Designing a nanobody against a Shewanella CesT family chaperone

The target is a CesT family type III secretion system chaperone from an unclassified Shewanella.

Target sequence: MITTWLAQLGIASLNSAEDVFNITVDQGPNILFEKELGDWLMAARIGPCPRDLSQGKWLVMLQINGPFSPMAPFHITVDTAGDILLWSRISESEISLELLNLRYQALLEYYTYLDNFLYKEESTEAQVTPRTMTGSFNFV

Starting nanobody, numbered sequentially along its chain: EVQLVESGGGLVQAGGSLGLSCSASGLIFSEFSMGWYRQAPGKQREFVARIFLSGNTVYADTVKGRFTISRDNAKNTVYLQMNSLKPEDTAVYYCSSIDPFVPTYWGQGTLVTVSS

Backbone model:
């Protein structure tokens, strides 16, 4: 399924273990797909956790991470390297080209919202350009 | 107050066409991706189409190639053009506004009936 979906995007599939796929999006996130116990985990690195993130912003991150959040089924976590990850679980029984297209476009959109939210100055009006996360990562 | 108001529903013969629209007020429309869902009697609500802020679109497999979602940010309106309608397309159609930082807003729905 993932290889078929990547072909639709015009991306040649290359995986190191058949259960892992890594996609680099130009001027966007690096997206990892990893299969575990019959489910796929789809994850993107947003960026390093800000050292000075306000208490109010932490509370919003917890709220949007809740079970009834409009962002569901996406979740946010901080990995062991201190990077904020945006991730979603895709059940093998639910996976389809339609679901993958929907989750991919949603992930790209939520990546932009979170990049802006986490790295934009809170009290500044005229601030403009969202931080663009760039980078190619092999699966870590 | 956010309001989403669907219009354009009605009775149509199989093989026909129908255009739905959804007018939004009380929100900054250009900041929301927009979607269409439908619910047939006795069934769960199902995804039909979504248009993202990028302009990219995604469709349910059951409607792909027959339905087209579009938006006009100047008019705060999202559209669903439905062609080659089938009796299986009979449902109440809902528009929704989607943003991770605010509740998802829903319209009241518009009924589409496709007769054979």
């Amino acid at each position: 399924m993932i290889t078929t979906w990547l072909a639709q995007l015009g991306i040649a599939s290359l995986n190191s273990a058949e259960d892992v796929f890594n996609i680099t999006v130009d001027q966007g996130p690096n997206i990892l797909f990893e299969k575990e116990l019959g489910d796929w985990l789809m994850a993107a690195r947003i960026g390093p956790c800000p050292r000075d993130l306000s208490q109010g912003k932490w509370l919003v991150m917890l709220q949007i991470n809740g079970p009834f959040s409009p962002m569901a089924p996406f979740h946010i976590t901080v990995d062991t390297a201190g990077d904020i990850l945006l991730w979603s679980r895709i059940s093998e029984s639910e996976i389809s080209l339609e679901l993958l297209n929907l989750r991919y476009q949603a992930l790209l959109e939520y990546y932009t919202y979170l990049d802006n939210f986490l790295y934009k100055e809170e009290s500044t009006e005229a601030q403009v350009t969202p931080r663009t996360m760039t980078g190619s990562f092999n699966f870590v | 107050e956010v309001q989403l108001v669907e219009s354009g529903g009605g009775l149509v013969q199989a093989g026909g066409s129908l255009g739905l629209s959804c007018s939004a007020s009380g929100l900054i429309f250009s900041e929301f991706s927009m979607g269409w869902y439908r619910q047939a009697p006795g069934k769960q609500r199902e995804f039909v189409a979504r248009i993202f802020l990028s302009g990219n679109t995604v469709y349910a497999d059951t409607v792909k190639g027959r339905f087209t979602i579009s938006r006009d940010n100047a008019k705060n309106t999202v559209y669903l053009q439905m062609n080659s309608l089938k009796p299986e397309d009979t449902a109440v159609y809902y528009c929704s506004s989607i943003d991770p930082f605010v509740p998802t807003y829903w319209g009241q729905g518009t009924l589409v009936t496709v007769s054979s």

None of these binders has been made or assayed; all structures and binding effects are computed predictions.

Q: What happens with asparagine in place of binder Leu53, tryptophan in place of Phe101 and valine in place of Thr104? Leu53 rests on target Glu109 and Tyr113, Phe101 on target Val60, Ile64, Tyr113 and Phe117, and Thr104 grazes target Pro70.

A: Predicted affinity is much lower, with no reliable bound structure, so the starting nanobody remains the working design. Disturbing two packing sites at once may be responsible.

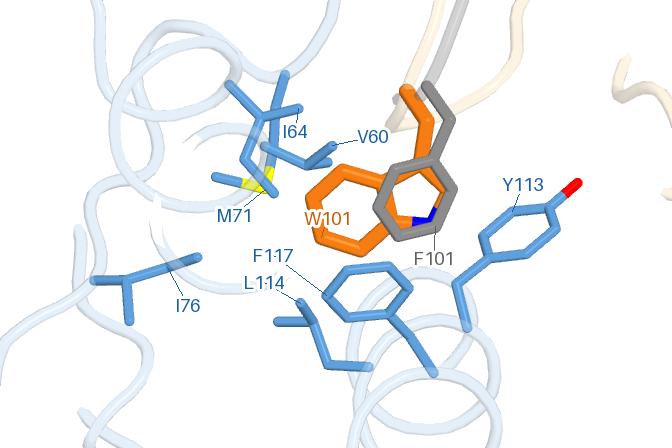
Tryptophan (orange) in place of binder Phe101 (gray), overlaid on the earlier pose, with target residues including Ile64, Tyr113 and Phe117 (blue). Here and below, any dashes link polar atoms that lie close in one sampled model; only those that persist from model to model count as bonds in the text.

Q: What about leucine in place of binder Arg50 and arginine in place of Ile98? Arg50, in CDR2, forms a salt bridge with target Glu109, while Ile98 brushes target Tyr110 and Tyr113.

A: This mutant is expected to be a far weaker binder. Its placement is uncertain, but leucine cannot form the salt bridge, which may contribute.

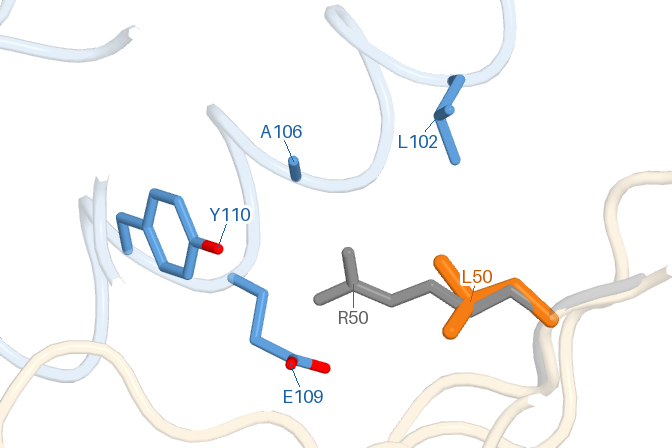
Leucine in place of binder Arg50, overlaid on the earlier pose near target Glu109 and Tyr110.

Q: How does aspartate in place of binder Tyr59 fare? This CDR2 tyrosine only skims target Glu98.

A: It is predicted to strengthen binding and joins the working design. Asp59 also just skims that glutamate, so the contacts do not explain the gain.

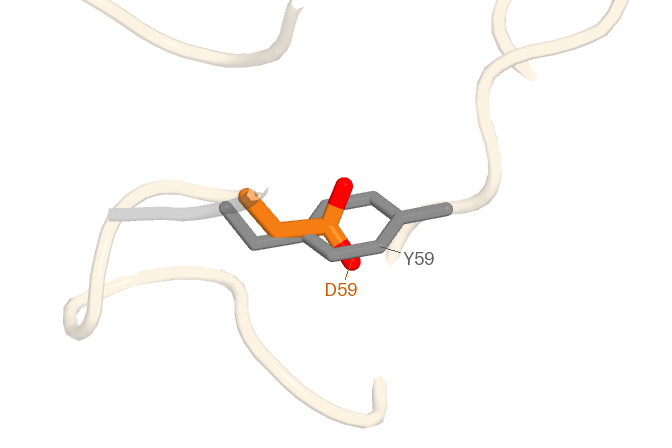
Aspartate in place of binder Tyr59.

Q: What follows from valine in place of binder Phe32 and serine in place of Phe101? Phe32 lightly touches target Tyr113, and Phe101, in CDR3, covers target Val60, Ile64, Tyr113, Leu114 and Phe117.

A: Predicted affinity falls sharply, and no dependable complex emerges. Small, polar serine probably leaves that hydrophobic patch uncovered, though either substitution could be costly.

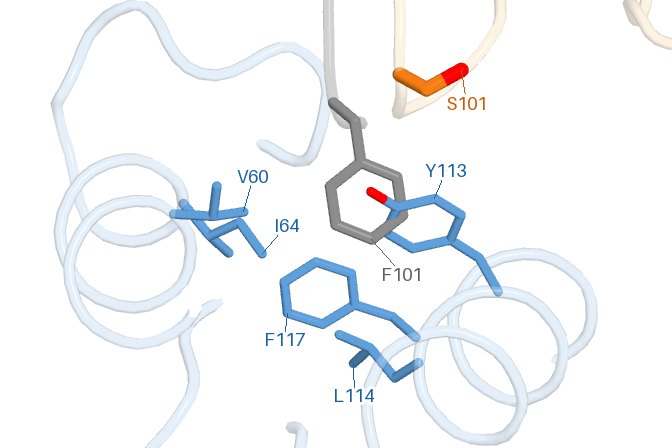
Serine in place of binder Phe101, with target Val60, Ile64, Tyr113, Leu114 and Phe117.

Q: What about leucine in place of binder Asn56 and aspartate in place of Thr104? Asn56 lies against target Gln105 and hydrogen-bonds to it, and Thr104 grazes target Pro70.

A: The pair is predicted to weaken binding greatly. The new contacts are uncertain, but leucine's side chain cannot hydrogen-bond, which may be part of the cause.

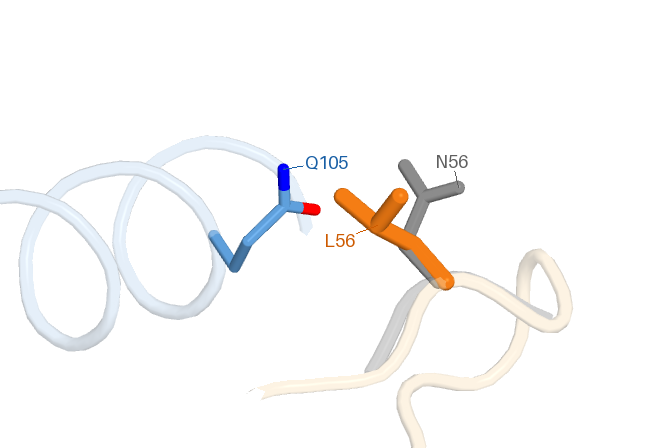
Leucine in place of binder Asn56, overlaid on the earlier pose beside target Gln105.

Q: What comes of isoleucine in place of binder Phe52, tyrosine in place of Pro103 and serine in place of Thr104? Phe52 lies along a target helix at Leu102, Gln105, Ala106 and Glu109, and the other two brush target Pro70.

A: A much weaker binder is expected, with no clear docking position. Branched isoleucine may cover the helix less well than a flat ring, although its effect is not isolated.

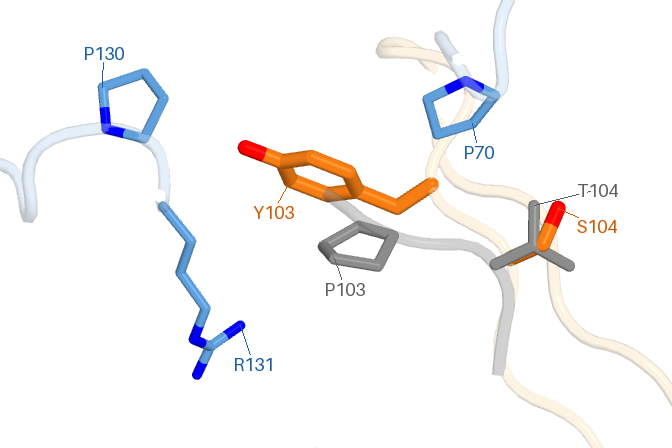
Tyrosine and serine in place of binder Pro103 and Thr104, overlaid on the earlier pose near target Pro70, Pro130 and Arg131.

Q: How do tyrosine in place of binder Asp99 and serine in place of Pro100 fare? Asp99 hydrogen-bonds to target Tyr113, and Pro100 nestles against target Met71, Tyr110 and Tyr113.

A: Predicted affinity is far lower, and the mutant cannot be placed reliably. Losing proline may loosen CDR3, or the bulky tyrosine may crowd it.

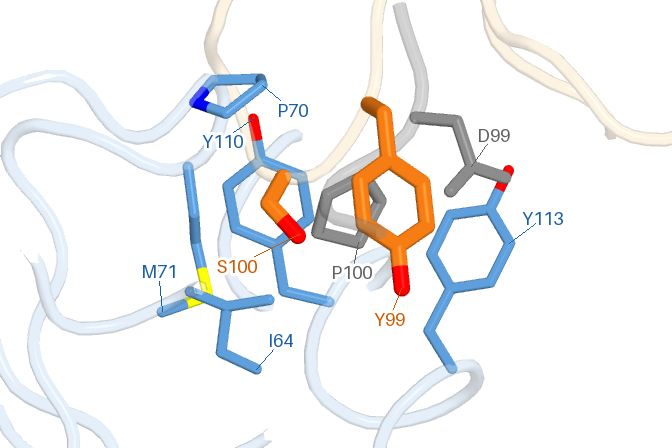
Tyrosine and serine in place of binder Asp99 and Pro100, overlaid on the earlier pose near target Met71, Tyr110 and Tyr113.

Q: What happens with asparagine in place of binder Ser54, tyrosine in place of Val102 and alanine in place of Pro103? Ser54 just reaches target Gln105, and the other two graze target Pro70.

A: This mutant is expected to be a stronger binder and becomes the working design. Asn54 hydrogen-bonds to target Gln105. Tyr102 and Ala103 brush target Pro70, with the tyrosine also skimming target Arg131, Thr132 and Met133. Binder Asp99 loses its hold on target Tyr113, and binder Asp61 its packing against target Glu98. The new hydrogen bond may help offset these losses, but no single substitution can be credited.

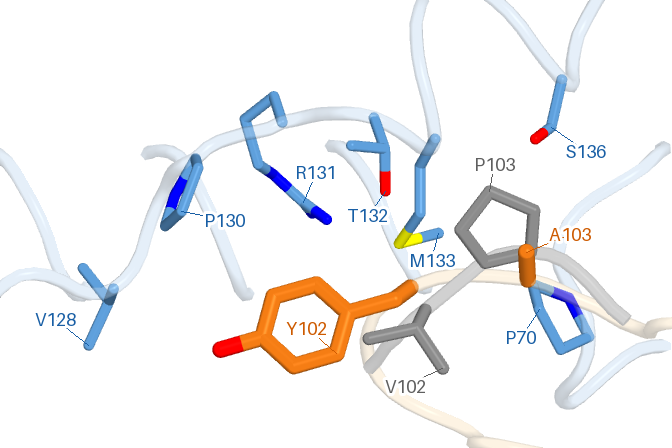
Tyrosine and alanine in place of binder Val102 and Pro103, with target Pro70, Arg131, Thr132 and Met133.

Q: What about tyrosine in place of binder Phe101 and glutamate in place of Tyr102? Phe101 sits on the hydrophobic patch around target Ile64, and Tyr102 skims target Pro70 and Arg131 to Met133.

A: Together they are predicted to weaken binding severely, leaving no trustworthy structure. Burying a hydroxyl in the patch, or placing a charge beside it, could be unfavorable.

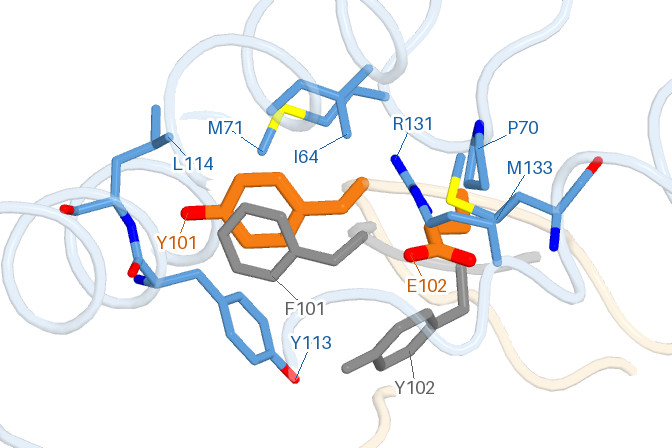
Tyrosine and glutamate in place of binder Phe101 and Tyr102, overlaid on the earlier pose near target Ile64, Pro70 and Tyr113.

Q: What does valine in place of binder Ala103 do? The alanine makes only glancing contact with target Pro70.

A: Predicted affinity is much lower. Val103 brushes target Pro70, Arg131 and Thr132, and binder Tyr102 gains a backbone hydrogen bond to target Arg131. These added contacts do not account for the loss.

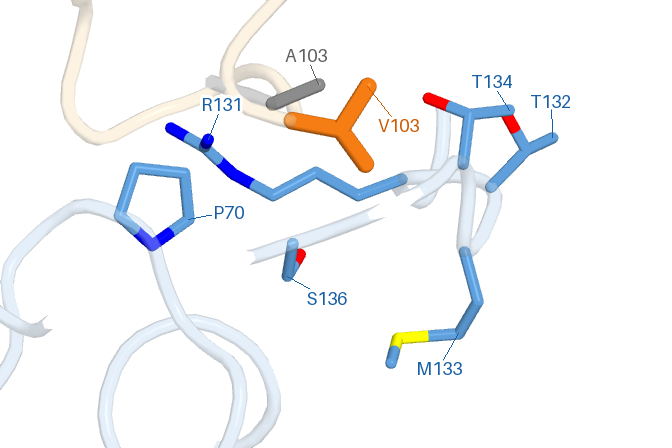
Valine in place of binder Ala103, with target Pro70, Arg131 and Thr132.

Q: How does glutamine in place of binder Val58 fare? This CDR2 valine rests against target Asn101 and Leu102.

A: The mutant is expected to be a far weaker binder, and its contacts are unresolved. A longer, polar side chain probably suits the target's leucine less well than compact, nonpolar valine.

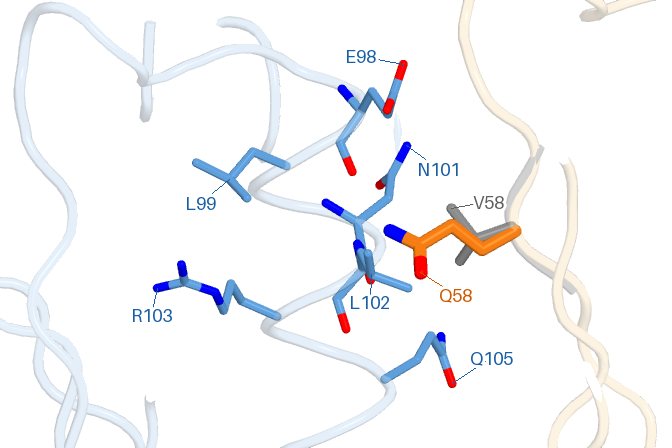
Glutamine in place of binder Val58, overlaid on the earlier pose near target Asn101 and Leu102.

Q: What follows from leucine in place of binder Phe52? In the working design, the ring lies against target Gln105, Ala106 and Glu109.

A: This substitution alone is predicted to weaken binding greatly, with no convincing complex. As with isoleucine earlier, hydrophobicity seems insufficient, suggesting that the helix favors a broad aromatic face.

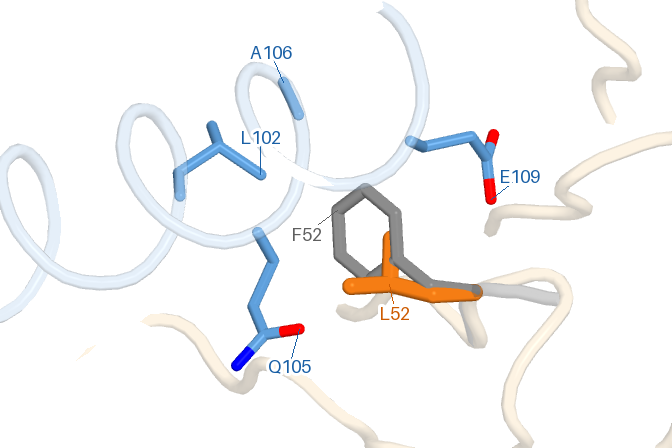
Leucine in place of binder Phe52, overlaid on the earlier pose near target Gln105, Ala106 and Glu109.

Q: What comes of asparagine in place of binder Asp99 and proline in place of Ala103? Both CDR3 residues currently just graze target Pro70.

A: Predicted affinity is higher, and both substitutions enter the working design. Asn99 lies against target Tyr113 and hydrogen-bonds to it, while the restored Pro103 has no lasting target contact. Binder Arg50 gains a hydrogen bond to target Tyr110, and binder Phe101 loses its packing against target Leu114. A neutral amide may suit these aromatic surroundings, and proline may steady the loop, but their effects cannot be separated.

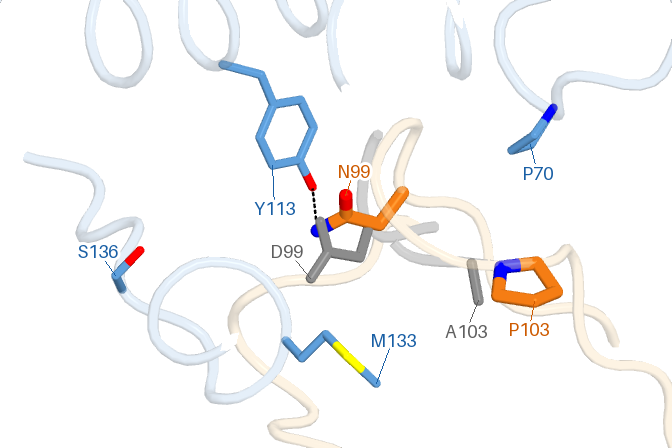
Asparagine and proline in place of binder Asp99 and Ala103, with target Pro70 and Tyr113.

Q: What about glutamine in place of binder Glu31 and tryptophan in place of Phe101? Glu31, in CDR1, makes a backbone hydrogen bond to target Tyr113, and Phe101 covers target Val60, Ile64, Tyr113 and Phe117.

A: A weaker binder is expected. Gln31 keeps the backbone bond, and Trp101 covers the same patch plus target Leu114. However, binder Arg50 loses its bond to target Tyr110, and binder Phe52 its packing against target Leu102. The larger ring may shift the nanobody, though the glutamine could also contribute.

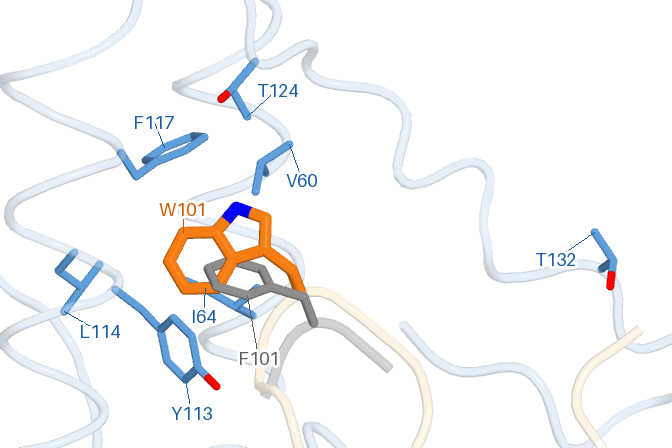
Tryptophan in place of binder Phe101, with target Val60, Ile64, Tyr113, Leu114 and Phe117.

Q: What happens with glycine in place of binder Ser30, phenylalanine in place of Ser33 and leucine in place of Arg50? Ser30 has no consistent contact, and Ser33 hydrogen-bonds to target Glu109. Arg50 forms a salt bridge with that glutamate and also contacts target Leu102 and Tyr110.

A: Predicted affinity drops steeply, with no reliable placement. A likely cause is that target Glu109 loses both of these polar partners.

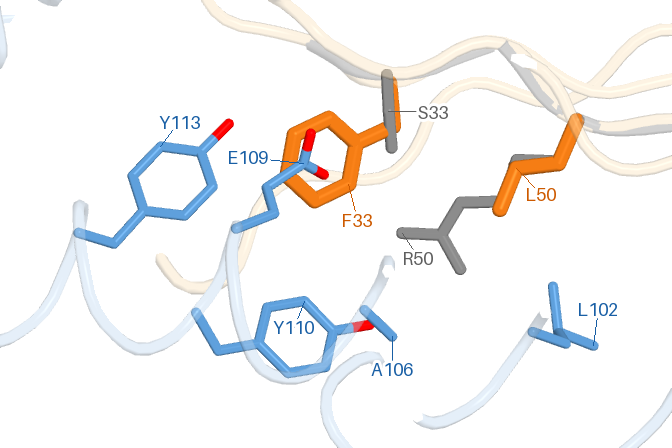
Phenylalanine and leucine in place of binder Ser33 and Arg50, overlaid on the earlier pose near target Glu109 and Tyr110.

The best design overall carries asparagine in place of Ser54, aspartate in place of Tyr59, asparagine in place of Asp99 and tyrosine in place of Val102. Its predicted affinity is far higher than the starting nanobody's, and its interface is modelled with confidence.

Final sequence: EVQLVESGGGLVQAGGSLGLSCSASGLIFSEFSMGWYRQAPGKQREFVARIFLNGNTVDADTVKGRFTISRDNAKNTVYLQMNSLKPEDTAVYYCSSINPFYPTYWGQGTLVTVSS

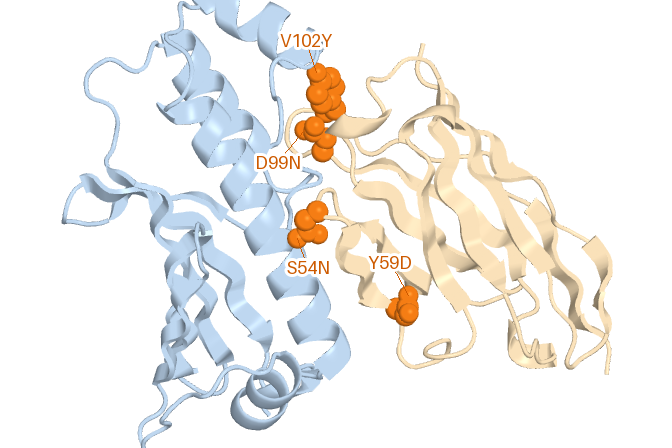
The final complex, with the target pale blue, the binder pale orange and side chains that differ from the start as orange spheres.

Along the target helix bearing Leu102, Gln105 and Glu109, the predictions favor both packing and polar partners. On the binder, that means aromatic Phe52 and compact, nonpolar Val58, each supported by a single substitution. They also favor keeping binder Ser33, Leu53 and positively charged Arg50 around target Glu109, and amides at binder positions 54 and 56 for target Gln105, although this evidence comes from combined substitutions.

In CDR3, the favored design offers Asn99 and Pro100 to target Tyr113, and Phe101 to the hydrophobic patch around target Val60, Ile64 and Phe117. At the edge of the interface, binder Asp59 is favored and Val103 disfavored, for reasons the contacts leave open. The predictions argue against removing the partners of target Glu109, and against aliphatic replacements at binder position 52, a long polar side chain at 58, or a smaller, larger or more polar one at 101. Extra contacts alone do not ensure higher predicted affinity.